A binder for this bacterial addiction module antitoxin faces a mixed chemical problem. The site combines strands with nearby helices and loops, and it sets greasy side chains, which favor burial, beside charged ones, which need water or a polar partner.

The target sequence is: MRELIWTHRALKRLDDIADFIARDNPVRAQTFVTELRNKLEVLRTQPLGRSGRVFGTKELVLHPNYLAVYRIKGDQVQVLTILHTAQNK

The starting binder, a nanobody, is: QVQLVESGGGLVQPGGSLRLSCAASGFTLIDAIMYWVRQAPGKGPEWLSHMIGSDGSTKYTDSVKGRFTISRDNAKNTLYLQMNSLKPDDTAVYYCVADLGTIDDDEYWGQGTQVTVSS

Modelled complex:
Amino acid sequence: MRELIWTHRALKRLDDIADFIARDNPVRAQTFVTELRNKLEVLRTQPLGRSGRVFGTKELVLHPNYLAVYRIKGDQVQVLTILHTAQNK
Amino acid sequence: QVQLVESGGGLVQPGGSLRLSCAASGFTLIDAIMYWVRQAPGKGPEWLSHMIGSDGSTKYTDSVKGRFTISRDNAKNTLYLQMNSLKPDDTAVYYCVADLGTIDDDEYWGQGTQVTVSS
Repeated sequence: MRELIWTHRALKRLDDIADFIARDNPVRAQTFVTELRNKLEVLRTQPLGRSGRVFGTKELVLHPNYLAVYRIKGDQVQVLTILHTAQNK
Repeated sequence: QVQLVESGGGLVQPGGSLRLSCAASGFTLIDAIMYWVRQAPGKGPEWLSHMIGSDGSTKYTDSVKGRFTISRDNAKNTLYLQMNSLKPDDTAVYYCVADLGTIDDDEYWGQGTQVTVSS
């Protein structure tokens, strides 16, 4: 089982997502972010998703509008950022 | 420009203690995964401990667990390694290493500080 590491950048992206939703629905913002975090827990045991655009990264779709960019490095799974799917290049 | 400067190494008797410091500049410790790595003569590098900048969580390799403690002072942007119960096998150059968690996957290394444990 690998260590799941959230970079500060990835956590700030989650905060931005929560802030956007919270403008209209603070409860939904909280539950949505929790759902995204929970979907990434599987990466401790299974390297799900597809090869990322940047060499050495992988992408896991968390929601139709969001994906995580992550990297496996030794015993670590590093969540590098969360992208909106329309911004995915 | 990222810089890591280790200090606090020296000669110590078996059973002694040392505290290493790593002064970081060009980034904040919160943004990085910080490591202590040592390299003894004629051996490959041994990754001893890390601290995840975003939440402060730590891990240790079995050979130092219980004897070494990684810590930081975010206000001083400085990482520490407290080394207790030192053994001759702990003799090595100790490096501070930063992984900034960027897509480029770059690691930054300090110049190292020598620790010698000898009677």

Residues are numbered sequentially along each chain, with no antibody numbering scheme. All structures and outcomes here are computed rather than measured, so every change in binding reflects how a model judges the predicted interface.

What happens with arginine in place of Lys59 and leucine in place of Gly101? The binder's Lys59, in CDR2, rests against target Glu3, while its Gly101, in CDR3, makes a backbone hydrogen bond to target Arg9. The pair comes out ahead in the prediction and becomes the current lead. Arg59 forms a salt bridge with Glu3, and Leu101 trades the Arg9 bond for packing against target Thr7 and Gln78. Elsewhere, binder Ile103 gains a backbone bond to target Arg71, and binder Ile33 leaves Gln78. Either charge pairing or added packing could explain the gain.

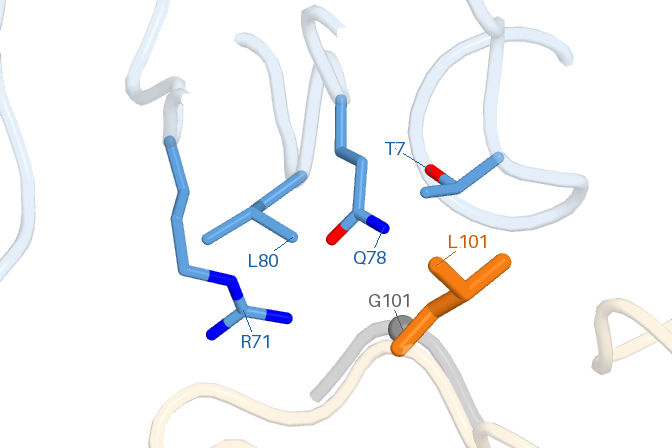
Leucine in place of Gly101 near target Thr7, Arg71, Gln78 and Leu80, with the old residue gray, the new one orange and the target's residues blue. The close-ups each come from a single predicted structure, whose polar contacts are dashed; the text counts only contacts that most of the models share.

How about histidine in place of Ile52, a CDR2 residue that lies against target Ile5? This mutation is expected to reduce affinity sharply. The model cannot place the binder with confidence, so there are no contacts to read, but a polar ring may be a poor partner for an aliphatic strand residue.

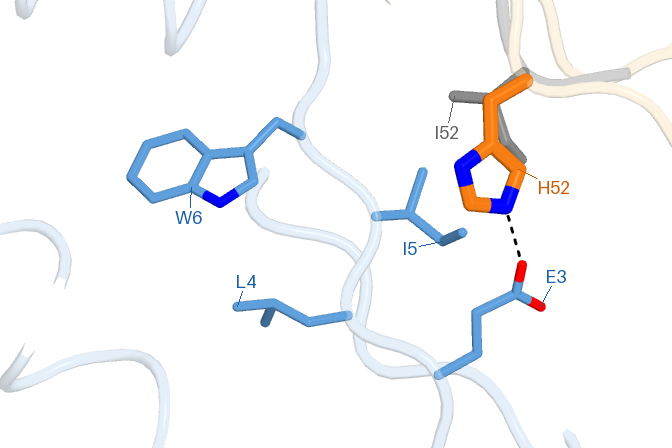
Histidine in place of Ile52, with target Glu3, Leu4, Ile5 and Trp6.

What does tyrosine do in place of Ile103? In CDR3, the isoleucine touches target Val54 and bonds through its backbone to target Arg71. Tyrosine is expected to enhance affinity, and it joins the current lead. Although the backbone bond drops out, the ring reaches across the target's Val54, Thr57, Val69 and Leu80. Covering more of this mostly hydrophobic patch is the likely benefit.

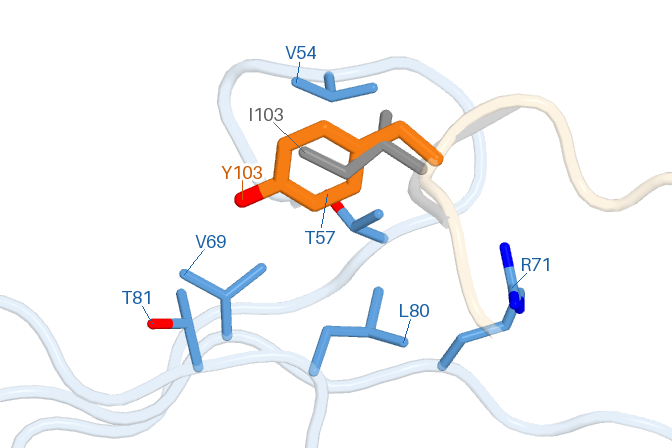
Tyrosine in place of Ile103, with target Val54, Thr57, Val69, Arg71, Leu80 and Thr81.

Next, what of valine in place of Ile52, together with lysine in place of Arg59? The outgoing residues pack against target Ile5 and form a salt bridge with target Glu3, respectively. The prediction is about level, and the current lead stays. Val52 still meets Ile5, probably because it keeps isoleucine's branched, greasy character. Lys59 only grazes Glu3, which suggests that this salt bridge is not decisive.

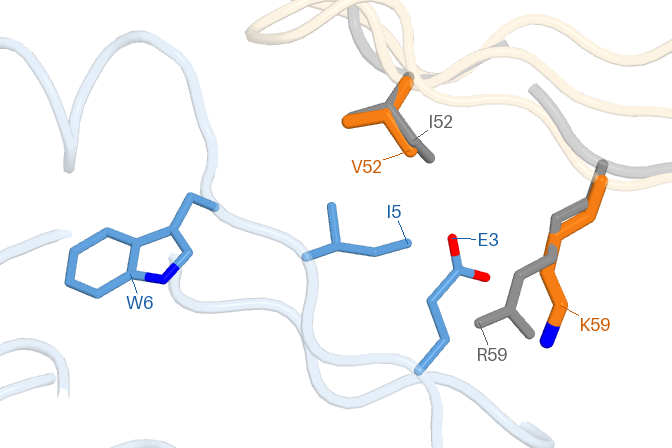
Valine in place of Ile52 and lysine in place of Arg59, with target Glu3, Ile5 and Trp6.

Does it matter if isoleucine stands in place of Tyr35, the CDR1 residue that hydrogen bonds to target Gln76? Predicted binding hardly moves, and the mutation is not kept. Ile35 makes no lasting contact with the target, so the tyrosine's bond appears dispensable.

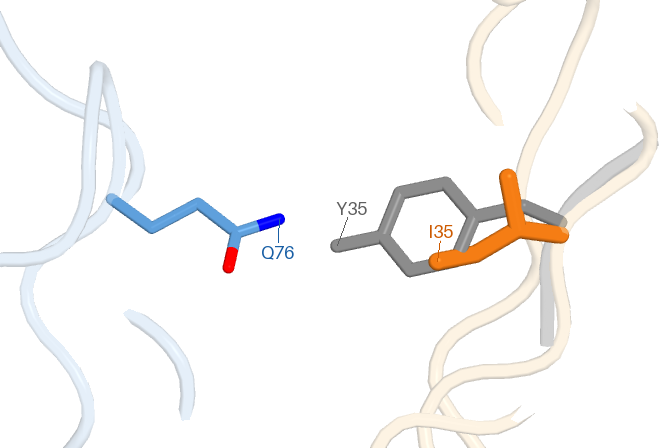
Isoleucine in place of Tyr35, with target Gln76.

How does the binder fare with lysine in place of Arg59 and threonine in place of Tyr103? Arg59 pairs with target Glu3, and Tyr103 covers the hydrophobic patch around target Val54. The variant comes out far behind in the prediction. This time Lys59 keeps the salt bridge, whereas Thr103 reaches only Val54. Lost ring coverage is the likelier cause, though this round does not separate the mutations.

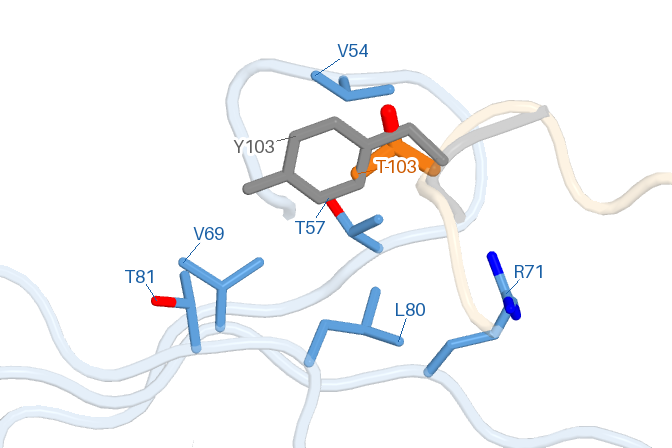
Threonine in place of Tyr103, with target Val54, Thr57, Val69, Arg71, Leu80 and Thr81.

What follows from phenylalanine in place of Ile30 and lysine in place of Asp105? Ile30, in CDR1, leans on target His8, and Asp105, in CDR3, forms salt bridges with target Arg71 and Lys73. Together the mutations are expected to reduce affinity greatly. Phe30 scarcely reaches His8, Lys105 lies against Arg71 without the salt bridges, and binder Tyr103 slips off target Val69. A positive charge beside basic residues is plausibly repelled, but the lost His8 packing may also count.

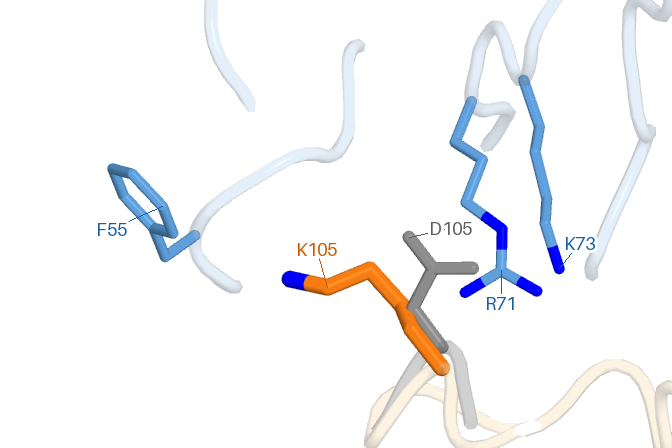
Lysine in place of Asp105, with target Phe55, Arg71 and Lys73.

And glycine in place of Ser54, with serine in place of Asp99? Ser54, in CDR2, hydrogen bonds to the backbone of target Trp6 and touches target His8. Asp99, in CDR3, has a salt bridge to target Lys73 and a hydrogen bond to target Gln78. In the prediction, this design falls well behind. Gly54 merely brushes the target, and Ser99 makes only faint contact with Lys73. Both positions lose their polar bonds, and either loss could be responsible.

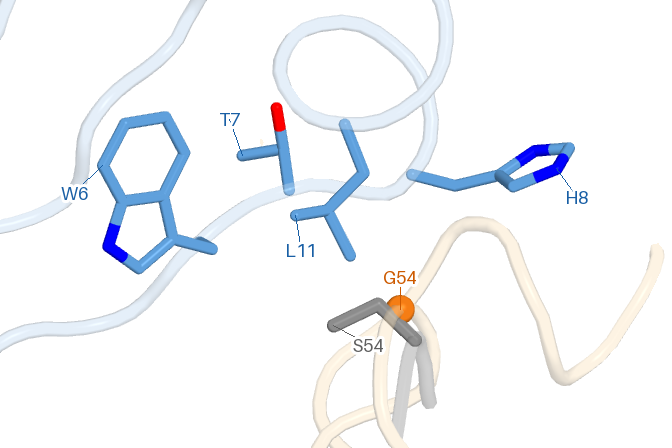
Glycine in place of Ser54, with target Trp6, Thr7, His8 and Leu11.

What about methionine in place of Ile52, the binder's contact with target Ile5? Expected affinity drops steeply, and no reliable binding arrangement emerges. Methionine is hydrophobic, so greasiness alone seems insufficient. Taken with histidine and valine, the result suggests that this spot favors a compact, beta-branched side chain.

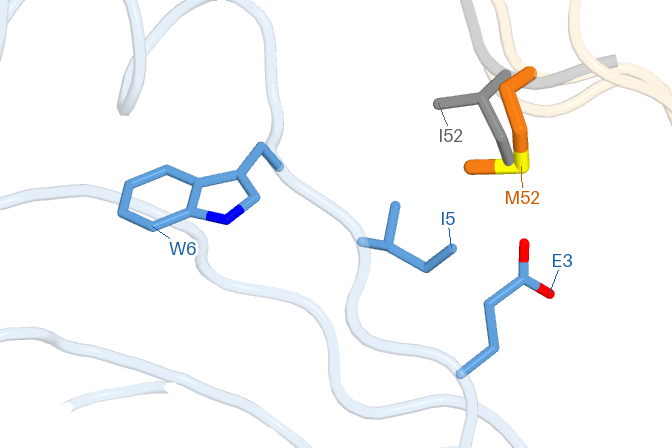
Methionine in place of Ile52, with target Glu3, Ile5 and Trp6.

What changes with arginine in place of Tyr103, whose ring spans the target's Val54, Thr57, Val69 and Leu80? The mutation comes out far behind in the prediction. Of those partners, Arg103 keeps only Val54. Length apparently cannot substitute for a broad ring, and a charged tip probably suits this patch poorly.

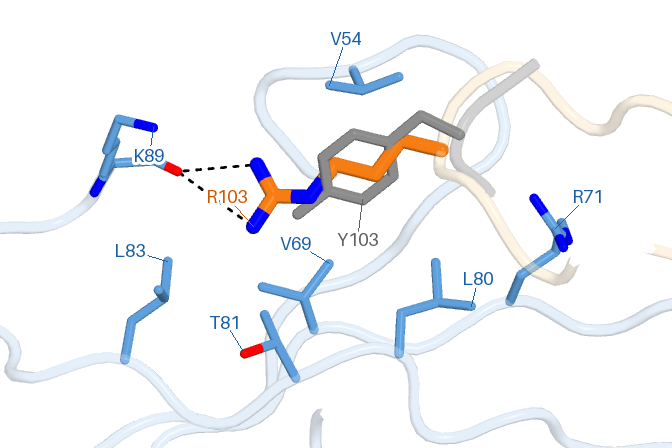
Arginine in place of Tyr103, with target Val54, Val69, Arg71, Leu80, Thr81, Leu83 and Lys89.

How does proline behave in place of Asp105, the salt bridge partner of target Arg71 and Lys73? It comes out ahead in the prediction and is carried into the current lead. Pro105 sits against Arg71 and accepts a backbone hydrogen bond from Lys73. The binder's Leu101 and Tyr103 also gain backbone bonds, to target Arg9 and Arg71 respectively. Proline restricts backbone motion, so it may hold CDR3 in a shape that makes these bonds, outweighing the lost charge pairing.

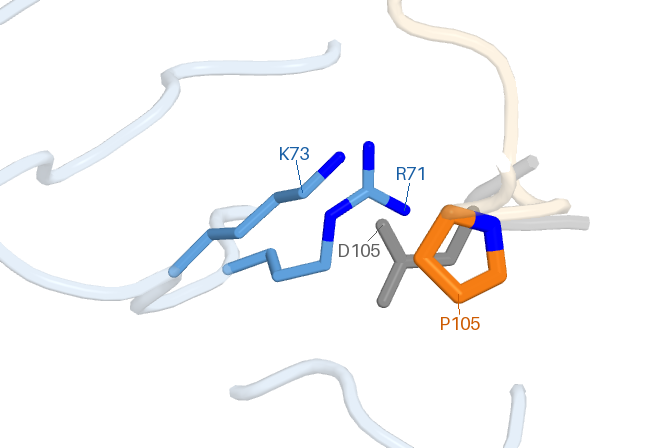
Proline in place of Asp105, with target Arg71 and Lys73.

What is the effect of methionine in place of Arg59 and alanine in place of Leu101? Arg59 pairs with target Glu3, though it also lies near the like-charged target Arg44. Leu101 contacts target Thr7 and Gln78, with a backbone bond to Arg9. The combination is expected to reduce affinity. Met59 hardly touches Glu3, and Ala101 keeps only the backbone bond, while binder Ile33 returns to Gln78. This roughly undoes the first round's side-chain gains, again without showing which matters more.

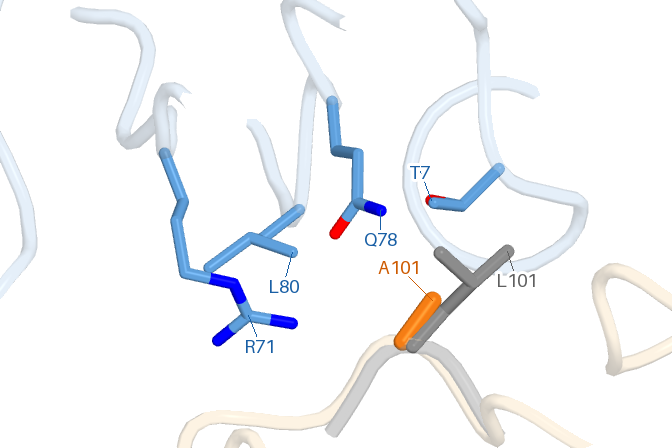
Alanine in place of Leu101, with target Thr7, Arg71, Gln78 and Leu80.

What happens with phenylalanine in place of Ser54, which bonds to the backbone of target Trp6 and rests on target His8? The prediction puts it far behind. Phe54 meets the target's His8 and Leu11, but the hydrogen bond is gone and binder Ile30 loses its hold on His8. The new packing seems a poor trade for a small hydroxyl that can reach the backbone.

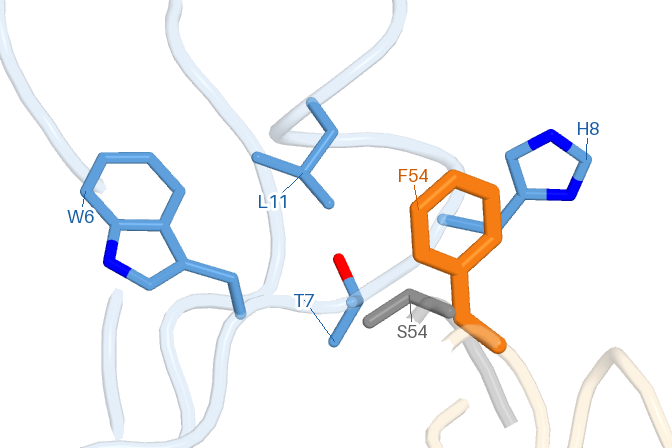
Phenylalanine in place of Ser54, with target Trp6, Thr7, His8 and Leu11.

How does glutamate compare in place of Asp99, the partner of target Lys73 and Gln78? A large loss of affinity is expected. Glu99 keeps the salt bridge and the hydrogen bond, but its neighbors suffer: binder Pro105 loses its backbone bond to Lys73, binder Glu107 stops packing there, and binder Asp31 loses its bond to target His8. The extra methylene probably shifts the surrounding fit even though the charge is unchanged.

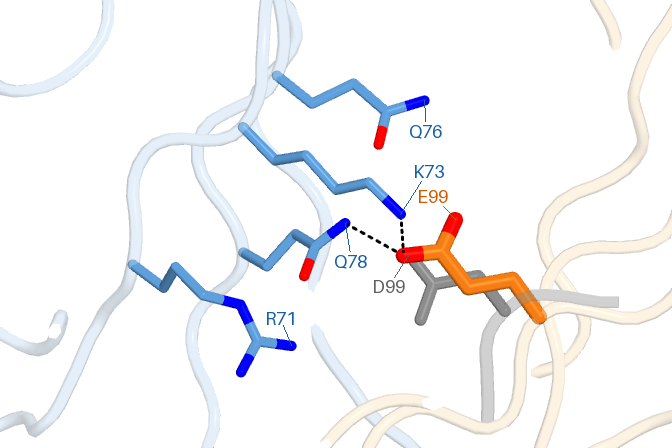
Glutamate in place of Asp99, with target Arg71, Lys73, Gln76 and Gln78.

What does arginine bring in place of Tyr35, the hydrogen bond partner of target Gln76? It lands far behind in the prediction. Arg35 has no stable target contact, but neither did the tolerated isoleucine, so contacts do not explain the drop. Perhaps the position accommodates a charge poorly.

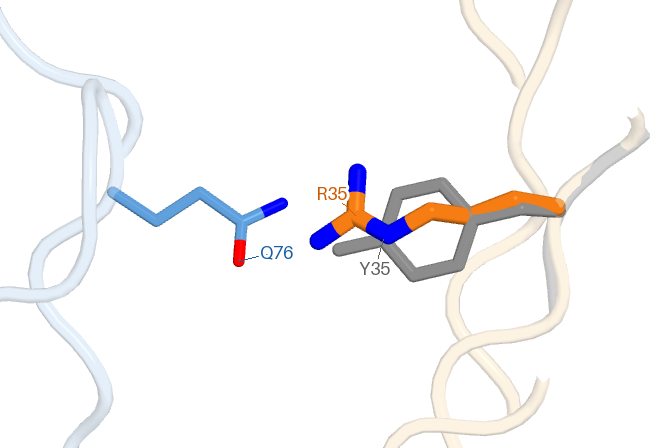
Arginine in place of Tyr35, with target Gln76.

What comes of phenylalanine in place of Tyr35 and aspartate in place of Leu101? Tyr35 bonds to target Gln76, while Leu101 lies against target Thr7 and Gln78 and bonds through its backbone to Arg9. The pair is expected to reduce affinity severely, and the model finds no trustworthy placement for the binder. Since isoleucine also lacks the tyrosine's hydroxyl and was tolerated, suspicion falls on putting a charge where leucine packed, although that remains untested alone.

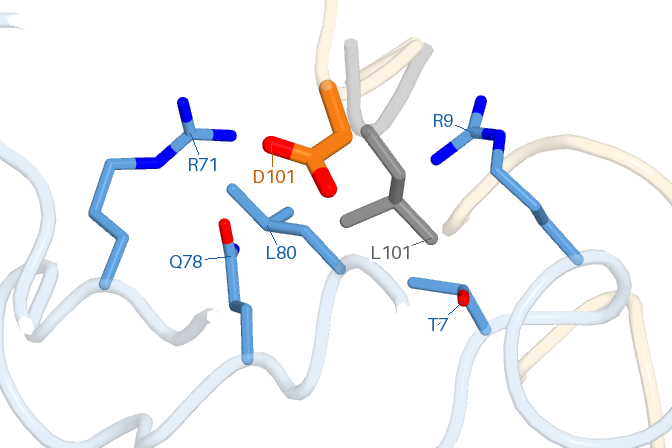
Aspartate in place of Leu101, laid onto the earlier design's pose, with target Thr7, Arg9, Arg71, Gln78 and Leu80.

The best design overall is the lead from round eleven, carrying Arg59, Leu101, Tyr103 and Pro105. It comes out far ahead of the start in the prediction, with a confidently modelled interface.

Its sequence is: QVQLVESGGGLVQPGGSLRLSCAASGFTLIDAIMYWVRQAPGKGPEWLSHMIGSDGSTRYTDSVKGRFTISRDNAKNTLYLQMNSLKPDDTAVYYCVADLLTYDPDEYWGQGTQVTVSS

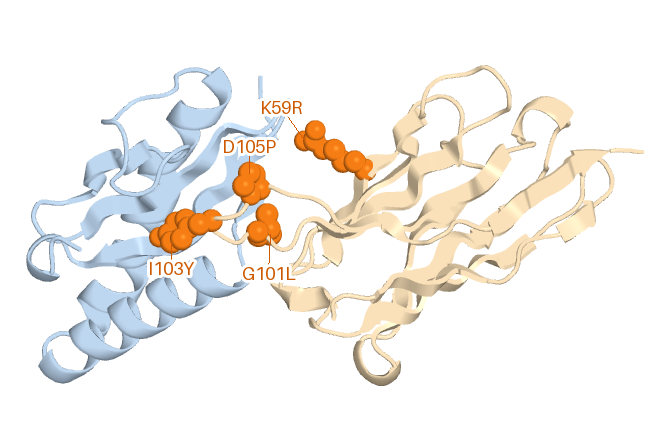
The whole final complex, with the target pale blue, the binder pale orange and the side chains that differ from the start as orange spheres.

For this target, the predictions favor a CDR3 that combines packing with backbone hydrogen bonds. That means an aromatic ring at binder position 103 over the target's Val54, Thr57 and Leu80, proline at 105 beside target Arg71 and Lys73, and a short acid at 99 for target Lys73 and Gln78. In CDR2, they favor a beta-branched hydrophobe at 52 against target Ile5 and serine at 54 for the target's Trp6 backbone. Leucine at 101 and arginine at 59 are supported as a pair, while 35 accepts tyrosine or isoleucine.

The predictions argue against histidine or methionine at 52, a bulky ring at 54, a longer acid at 99, and arginine at 35 or 103. With less certainty, since they came alongside other mutations, they also discourage phenylalanine at 30, glycine at 54, serine at 99, aspartate at 101, threonine at 103 and lysine at 105.